User: The target is the regulatory protein TetR from Frankiaceae: MGRPPGFDRREVLAAVEREFRKNGFDGTSLDDISAATGLGRGSLYAAFGDKHALFLAALGDYCDQDEASGAAALAGPDETAMRRLRAYFVDSVDRQLNDPEQLACMASRFTVELAGRDQDATARLRQGFEAQRAALAGCLRAAQRNGDLDPAADPVTLATLLVVDFRGIGSLIGIGVDRAELVALVDAALAGLPVPPLSAAASSPPGHVLDRPS

The starting minibinder is: MSESLERLRRFLDRVRRASRRSGRRGSRLFLHALAIYFNLVEFYEEFGLSEEEFERLVDAFIEFVERIMRR

Backbone model:
């Protein structure tokens, strides 16, 4: 049996991803996927397995791309860390707004629908969350080294809070909250991060430092 | 219900009461805090966060909202 040119796996999985984002897991049939990809049900089964296996393949492809994109966007010099952090979240808002159907990303959609109820999906979603958290924590540590954030704050906990916050912000797109308001919420979330404490010298008149205990 | 979840709910009640005194800015803060709250609970229940991890997250959330309120 020869190996003729076939389908592009990533193009197929991108189409599958959009179908699942649009209709959910239970609301998407193999016939819907066949129509969206141009592949017959037999070809889909042969390449990916059943609907659940196909869903997990699409989820895995999404998570791999999201992880790579996030790592690239958040990595960089300490002095630009806060700018990269803001750009990362504004770009996320803009990607969803520019989507023709403004669909929530696969992670947000399926955390709500399947986490805790589908062990394979939950495991993959958790891996994606952990990767996103690690990239964010790295960027937050860079901001701490640059003096933009309180060095005593726990960057992993703050990264988790930002993930949770921005999933909440993204959910507002579906009810018509406009871009200006969404960006204002991004800026509010970042303004809520702990800044370095002001020293007693910075907040007091000169002549203050004679109270050192040592 | 966990002690951290009770603390979180009591904090949201404080934010709600404070928001009534602050007009549109207060209403925006409360809606933002509420959106975070629902996602925090979902992460705790669905991703199986440890009680210690959830407690730290609740502490961070409270400090986060209080910093915004002071602006």
């Amino acid at each position: 049996m020869g190996r003729p040119p076939g389908f592009d796996r990533r193009e197929v999985l991108a189409a599958v991803e959009r179908e699942f984002r649009k209709n959910g897991f239970d609301g998407t049939s193999l016939d819907d996927i066949s129509a969206a990809t141009g592949l017959g049900r037999g070809s889909l089964y042969a390449a990916f397995g059943d609907k659940h296996a196909l869903f997990l393949a699409a989820l895995g492809d999404y998570c791999d791309q999201d992880e790579a994109s996030g790592a690239a966007a958040l990595a960089g010099p300490d002095e630009t860390a806060m700018r990269r952090l803001r750009a990362y979240f504004v770009d996320s808002v803009d990607r969803q707004l520019n989507d023709p159907e403004q669909l929530a990303c696969m992670a947000s959609r399926f955390t709500v629908e399947l986490a805790g109820r589908d062990q394979d999906a939950t495991a993959r979603l958790r891996q994606g969350f952990e990767a996103q958290r690690a990239a964010l924590a790295g960027c937050l540590r860079a901001a701490q080294r640059n003096g933009d954030l309180d060095p005593a704050a726990d960057p992993v906990t703050l990264a988790t809070l930002l993930v949770v916050d921005f999933r909440g912000i993204g959910s507002l797109i579906g009810i018509g909250v406009d871009r200006a308001e969404l960006v204002a919420l991004v800026d509010a979330a970042l303004a809520g991060l702990p800044v370095p404490p002001l020293s007693a010298a910075a907040s007091s008149p000169p002549g203050h430092v004679l109270d050192r205990p040592s | 219900m966990s002690e951290s979840l009770e603390r979180l709910r009591r904090f949201l009640d404080r934010v709600r009461r404070a928001s009534r005194r602050s007009g549109r800015r207060g209403s925006r803060l409360f809606l933002h805090a509420l959106a975070i709250y629902f996602n925090l609970v979902e992460f705790y229940e669905e991703f199986g966060l440890s009680e210690e991890e959830f407690e730290r997250l609740v502490d961070a959330f409270i400090e986060f909202v209080e910093r915004i309120m002071r602006r």

Where do they meet?

Expert: The binder's second and third helices lie against a mostly helical site. There the target offers nonpolar Phe129, Leu161 and Val164, acidic Asp165 and Glu181, and a helix end at Gly192. All structures and binding changes here are predictions, not measurements. Residues numbered up to 71 are the binder's; those above 100 are the target's.

User: Before I order arginine 67 to isoleucine, does it hurt binding?

Expert: Yes, predicted binding suffers. Arg67 hydrogen-bonds to the target's Gly192 backbone and lies along Leu193 and Pro194. The shorter isoleucine only grazes Ala188 and Gly192, and the binder shifts, losing contacts elsewhere. The starting design remains the parent sequence.

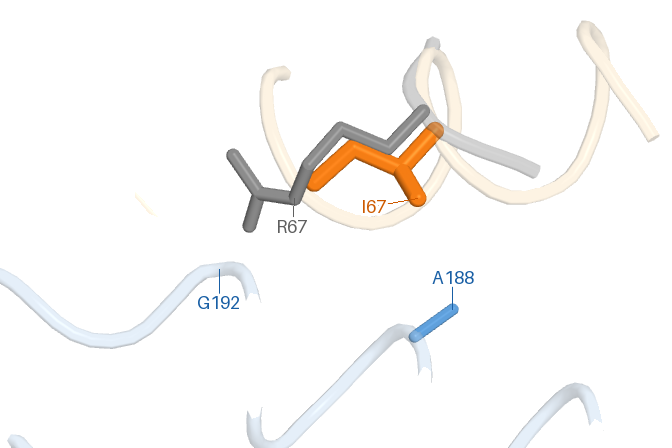
Arginine 67 to isoleucine near Ala188 and Gly192, with the old side chain gray, the new orange and target residues blue. Only one of the repeated predictions is pictured each time, with dashes for its possible hydrogen bonds; the discussion ignores those that don't recur across predictions.

User: Would you expect histidine 32 to tyrosine to destabilise the complex?

Expert: Yes, it is predicted to be destabilised. Tyrosine keeps the hydrogen bond from helix 2 to the target's Asp165, but trades packing against Asp165 and Leu185 for Ile169. The larger ring may fit less well.

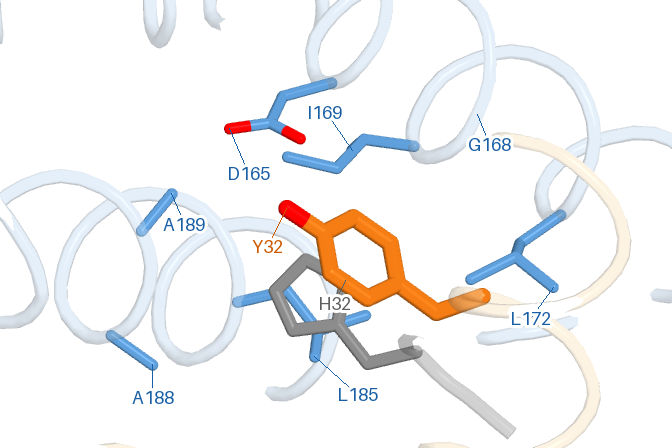
Histidine 32 to tyrosine beside target Asp165, Ile169 and Leu185.

User: Describe binding with histidine 32 to serine, isoleucine 36 to valine and phenylalanine 47 to histidine.

Expert: It is predicted to be far weaker than for the parent sequence. His32 and Ile36 meet the target's Asp165, while Phe47, in a loop, contacts Thr111, Leu125, Arg126 and Phe129. The variant cannot be placed reliably, so contacts cannot apportion the blame.

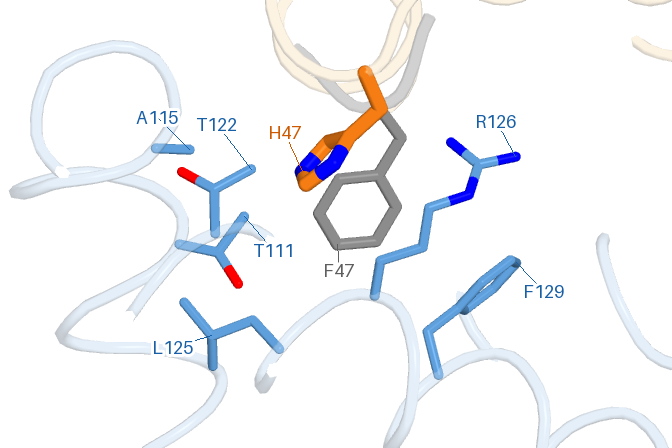
Phenylalanine 47 to histidine with target Thr111, Leu125, Arg126 and Phe129.

User: I only have budget for improvements. Does asparagine 39 to glutamine qualify?

Expert: It qualifies; predicted binding rises sharply. Asparagine, on helix 2, reaches only the target's Val164. Glutamine, one methylene longer, also reaches Arg167 and Gly168, and binder Ala35 gains contact with Leu172. The extra length probably fills a gap while keeping a polar tip. This becomes the parent sequence.

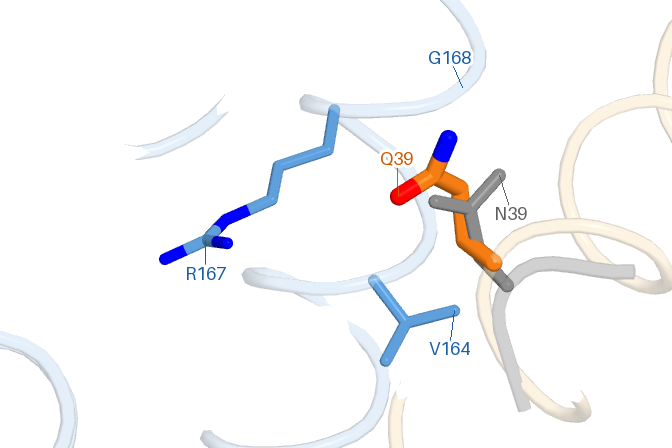
Asparagine 39 to glutamine beside target Val164, Arg167 and Gly168.

User: Before I order serine 27 to lysine, isoleucine 36 to threonine and phenylalanine 64 to glutamine together, do they hurt?

Expert: No, they actually help predicted binding. Ile36 merely rests against the target's Asp165; threonine hydrogen-bonds to it and contacts Val164. On helix 3, Gln64 keeps phenylalanine's contacts with Leu161 and Gly192 and adds hydrogen bonds to Asp165 and the Ala189 backbone. Position 27 makes no lasting contact either way. Polar partners plausibly suit a covered carboxylate better than hydrocarbon does, though no mutation is isolated. All three join the parent sequence.

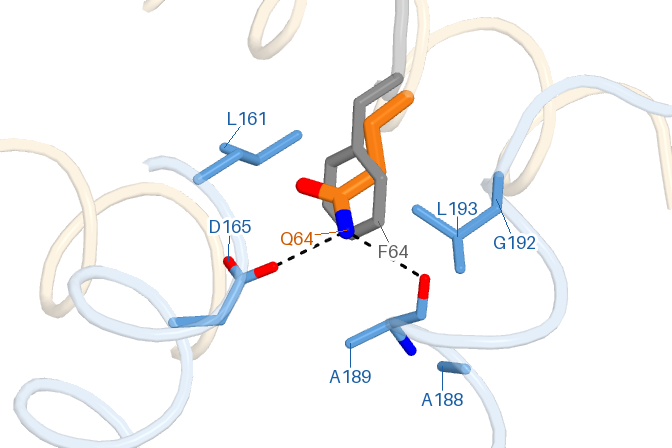
Phenylalanine 64 to glutamine among target Leu161, Asp165, Ala189 and Gly192.

User: Would phenylalanine 43 to leucine, aspartate 59 to glutamine and methionine 69 to glutamine destabilise the complex?

Expert: No, predicted stability stays about the same. Leu43 holds the target's Phe129 and Val164 while giving up Val163 and Arg167. Positions 59 and 69 have no steady partners before or after. The parent sequence stays.

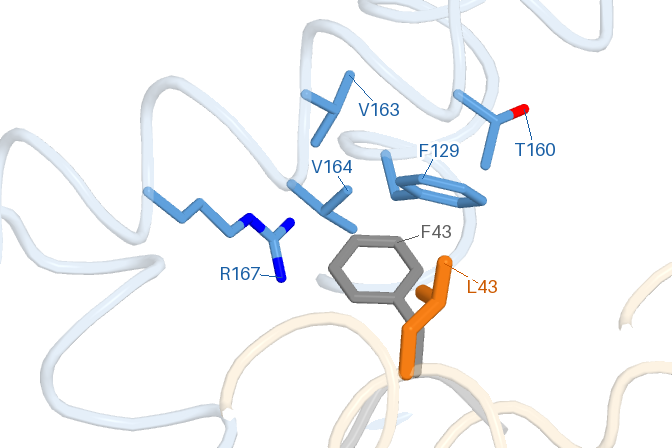
Phenylalanine 43 to leucine near target Phe129, Val163, Val164 and Arg167.

User: How does a design with leucine 31 to aspartate, phenylalanine 47 to aspartate and leucine 57 to phenylalanine compare?

Expert: It is predicted to bind far more weakly than the parent sequence. Asp31 loses the target's Leu172, Asp47 loses Thr111 and only brushes Arg126, and Phe57 swaps Leu161 for Thr157. The binder also shifts. Replacing nonpolar contacts with short, charged groups may contribute.

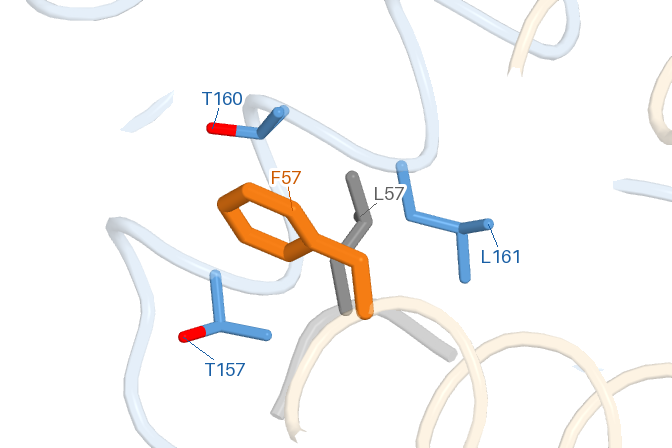
Leucine 57 to phenylalanine beside target Thr157, Thr160 and Leu161.

User: Do serine 19 to alanine, arginine 24 to glutamate and histidine 32 to alanine earn a place in my budget?

Expert: They don't; predicted binding is flat. Positions 19 and 24 stay off the interface. Ala32 keeps the target's Leu185 but loses Ala189 and the Asp165 hydrogen bond. That bond seems dispensable here, perhaps because Thr36 and Gln64 also serve Asp165.

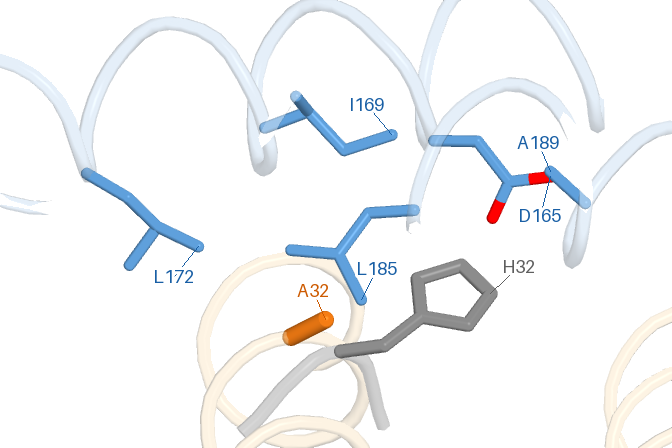
Histidine 32 to alanine near target Asp165, Leu185 and Ala189.

User: Before ordering, do alanine 35 to glycine, leucine 40 to phenylalanine and arginine 67 to asparagine hurt binding?

Expert: Yes, modelled binding suffers. Gly35 loses the target's Leu172 and scarcely reaches Gly168. Phe40 contacts Val164 as leucine does. Asn67 keeps the Gly192 hydrogen bond but misses Leu193 and Pro194. Reduced packing and glycine's tendency to loosen helices could both matter.

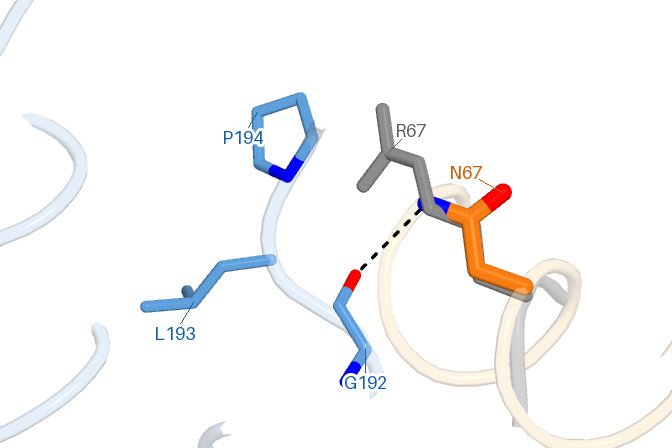
Arginine 67 to asparagine beside target Gly192, Leu193 and Pro194.

User: Would you expect alanine 35 to tyrosine, phenylalanine 47 to tyrosine and phenylalanine 61 to threonine to destabilise the complex?

Expert: Yes, destabilisation is expected. Tyr47 adds a hydrogen bond to the target's Thr111, but Thr61 retains little contact with Leu161, and Tyr35 loses Gly168 and Leu172. Tyrosine may be too bulky for alanine's niche.

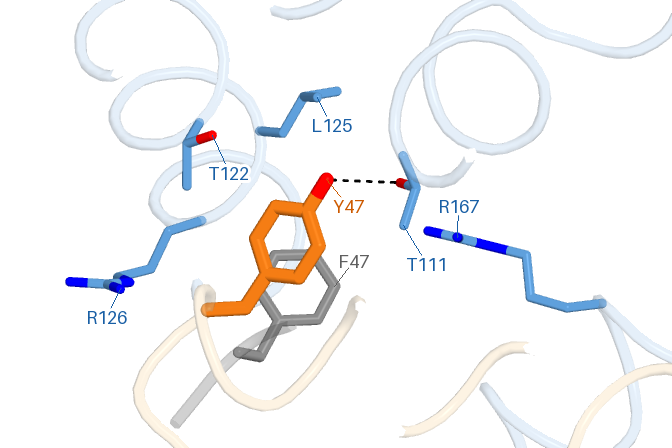
Phenylalanine 47 to tyrosine near target Thr111 and Arg126.

User: Describe binding with arginine 28 to valine, phenylalanine 47 to asparagine and leucine 57 to methionine.

Expert: Computed binding is weaker than for the parent sequence. Val28 touches the target's Ala184 and Leu185 but forfeits a salt bridge to Glu181. Asn47 replaces ring packing with a hydrogen bond to Arg126, while Met57 keeps leucine's partners. Binder Leu40 and Phe43 also lose Val164, so the cost may be spread out.

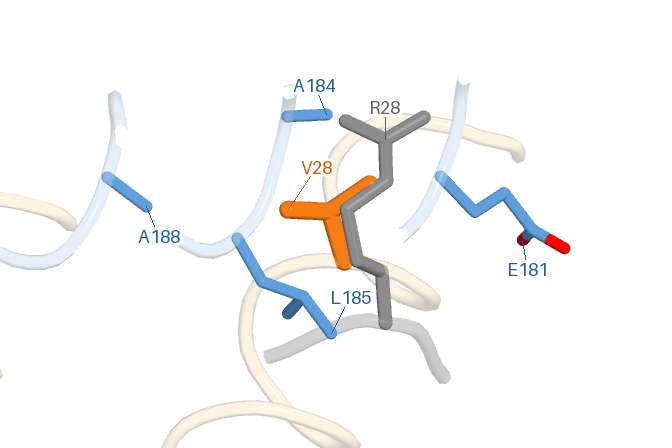
Arginine 28 to valine beside target Glu181, Ala184 and Leu185.

User: Do arginine 28 to lysine, phenylalanine 43 to methionine and glutamine 64 to isoleucine qualify for my budget?

Expert: They don't; predicted binding falls steeply. Lys28 keeps the salt bridge but loses the target's Leu185, and Met43 retains only Phe129 and Val164. Ile64 loses Leu161 and the hydrogen bonds to Asp165 and Ala189. That fits a preference for glutamine at 64, without isolating it.

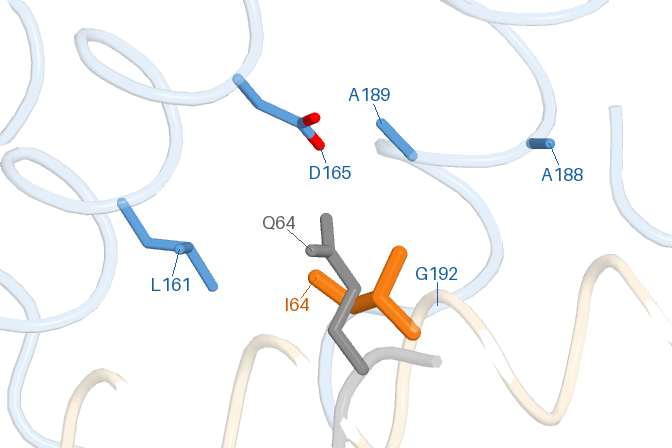
Glutamine 64 to isoleucine among target Leu161, Asp165 and Ala189.

User: Before I order arginine 28 to glutamate, glutamate 42 to glutamine and phenylalanine 47 to glutamine, do they hurt?

Expert: No, the prediction is essentially neutral. Yet Glu28 puts a like charge beside the target's Glu181, and Gln47 loses Thr111 and only skims Arg126. Position 42 grazes Val112 either way. The contacts don't explain this tolerance, and the parent sequence stays.

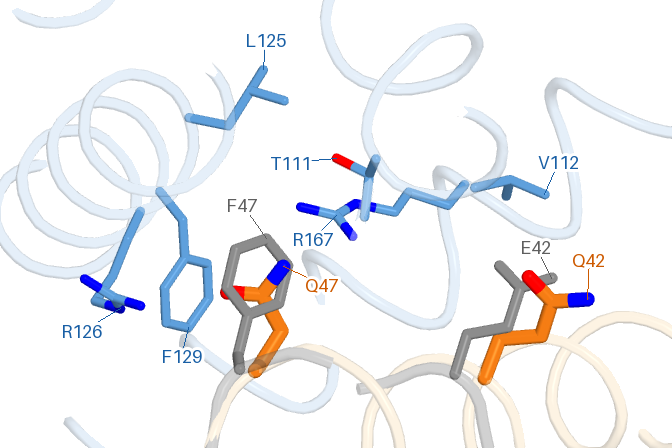
Phenylalanine 47 to glutamine and glutamate 42 to glutamine near target Thr111, Val112 and Arg126.

User: Would alanine 60 to leucine, phenylalanine 61 to tryptophan and arginine 67 to proline destabilise the complex?

Expert: Yes, the predicted destabilisation is large. Leu60 gains packing against the target's Thr157 and Leu158, and Trp61 keeps Leu161. But Pro67 loses arginine's contacts, and binder Gln64, Ile68 and Arg71 each lose packing. Proline probably distorts the end of helix 3.

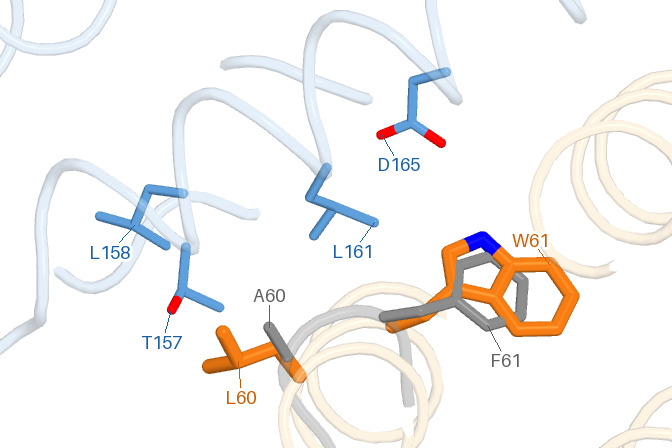
Alanine 60 to leucine and phenylalanine 61 to tryptophan beside target Thr157, Leu158 and Leu161.

User: How does phenylalanine 43 to leucine alone compare with the parent sequence?

Expert: It is predicted to bind about equally and is not carried forward. Leucine again keeps the target's Phe129 and Val164, suggesting that the ring's further reach to Val163 and Arg167 adds little.

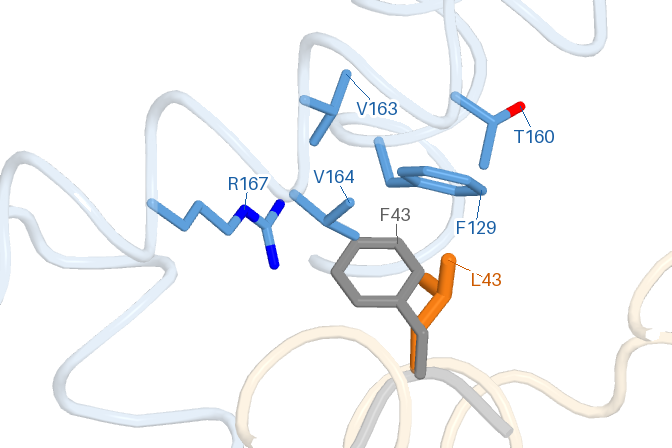
Phenylalanine 43 to leucine with target Phe129, Val163, Val164 and Arg167.

User: Are arginine 28 to proline, arginine 56 to serine and arginine 67 to leucine worth my budget?

Expert: They aren't; predicted binding goes down. Pro28 loses the target's Leu185 and the Glu181 salt bridge. Leu67 touches only Gly192, without the hydrogen bond, and position 56 remains marginal. Weaker anchoring at both ends of the site is a possible cause.

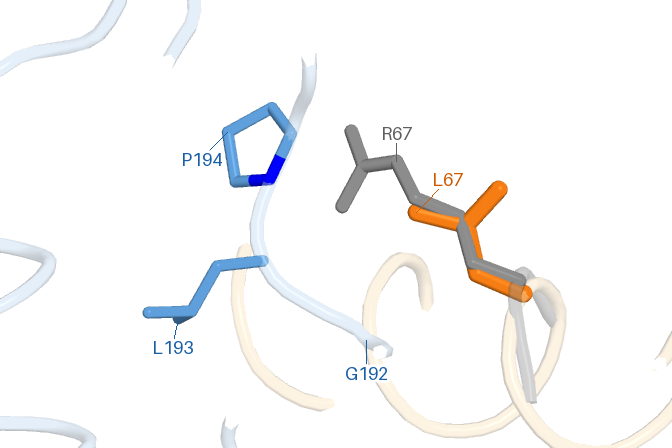
Arginine 67 to leucine near target Gly192, Leu193 and Pro194.

User: Before I order arginine 28 to threonine, leucine 40 to isoleucine and arginine 67 to methionine, do they hurt?

Expert: No, they are predicted to be about neutral, so the parent sequence stays. Thr28 replaces the salt bridge with a hydrogen bond to the target's Glu181, Ile40 keeps Val164, and Met67 retains only packing against Gly192. A new salt bridge between binder Arg56 and target Asp154 may offset the losses.

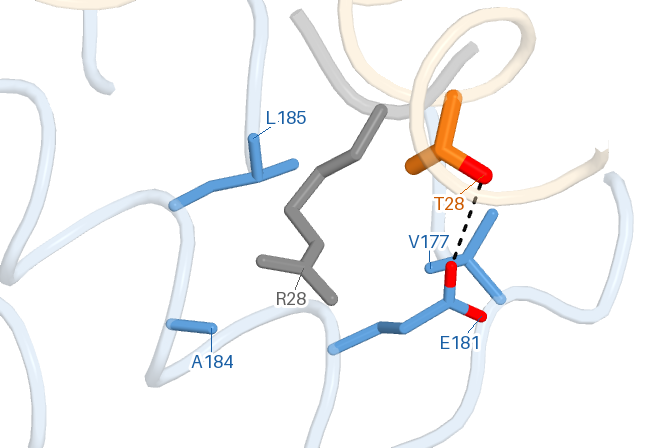
Arginine 28 to threonine beside target Glu181 and Leu185.

User: Which design is best overall, and what does this target want?

Expert: The best combines Lys27, Thr36, Gln39 and Gln64, and is predicted to bind far better than the start. Its sequence is: MSESLERLRRFLDRVRRASRRSGRRGKRLFLHALATYFQLVEFYEEFGLSEEEFERLVDAFIEQVERIMRR

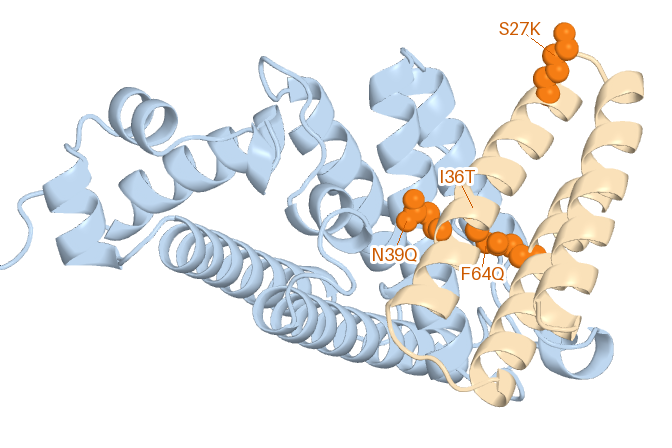
The final complex, with the target pale blue, the binder pale orange and side chains that differ from the start as orange spheres.

The predictions favor glutamine at binder position 39, long enough to reach the target's Val164 and Arg167; it is the only gain traced to a single mutation. They also favor hydrogen-bond donors around the target's Asp165, supplied together by Thr36 and Gln64.

Around these, the favored binder keeps nonpolar packing: Leu31 and a small Ala35 against Leu172, Leu40 and either phenylalanine or leucine at 43 against Val164, and Leu57 and Phe61 against Leu161. Arg67 is the safest choice beside Gly192, although methionine passes in one combination. Arg28 and Phe47 are reasonable defaults, but neither appears essential.

The predictions argue against tyrosine at 32 and isoleucine at 67. Less certainly, since these come in combinations, they disfavor proline in the contacting helices, aspartate at 31 or 47, glycine or tyrosine at 35, and a nonpolar residue at 64.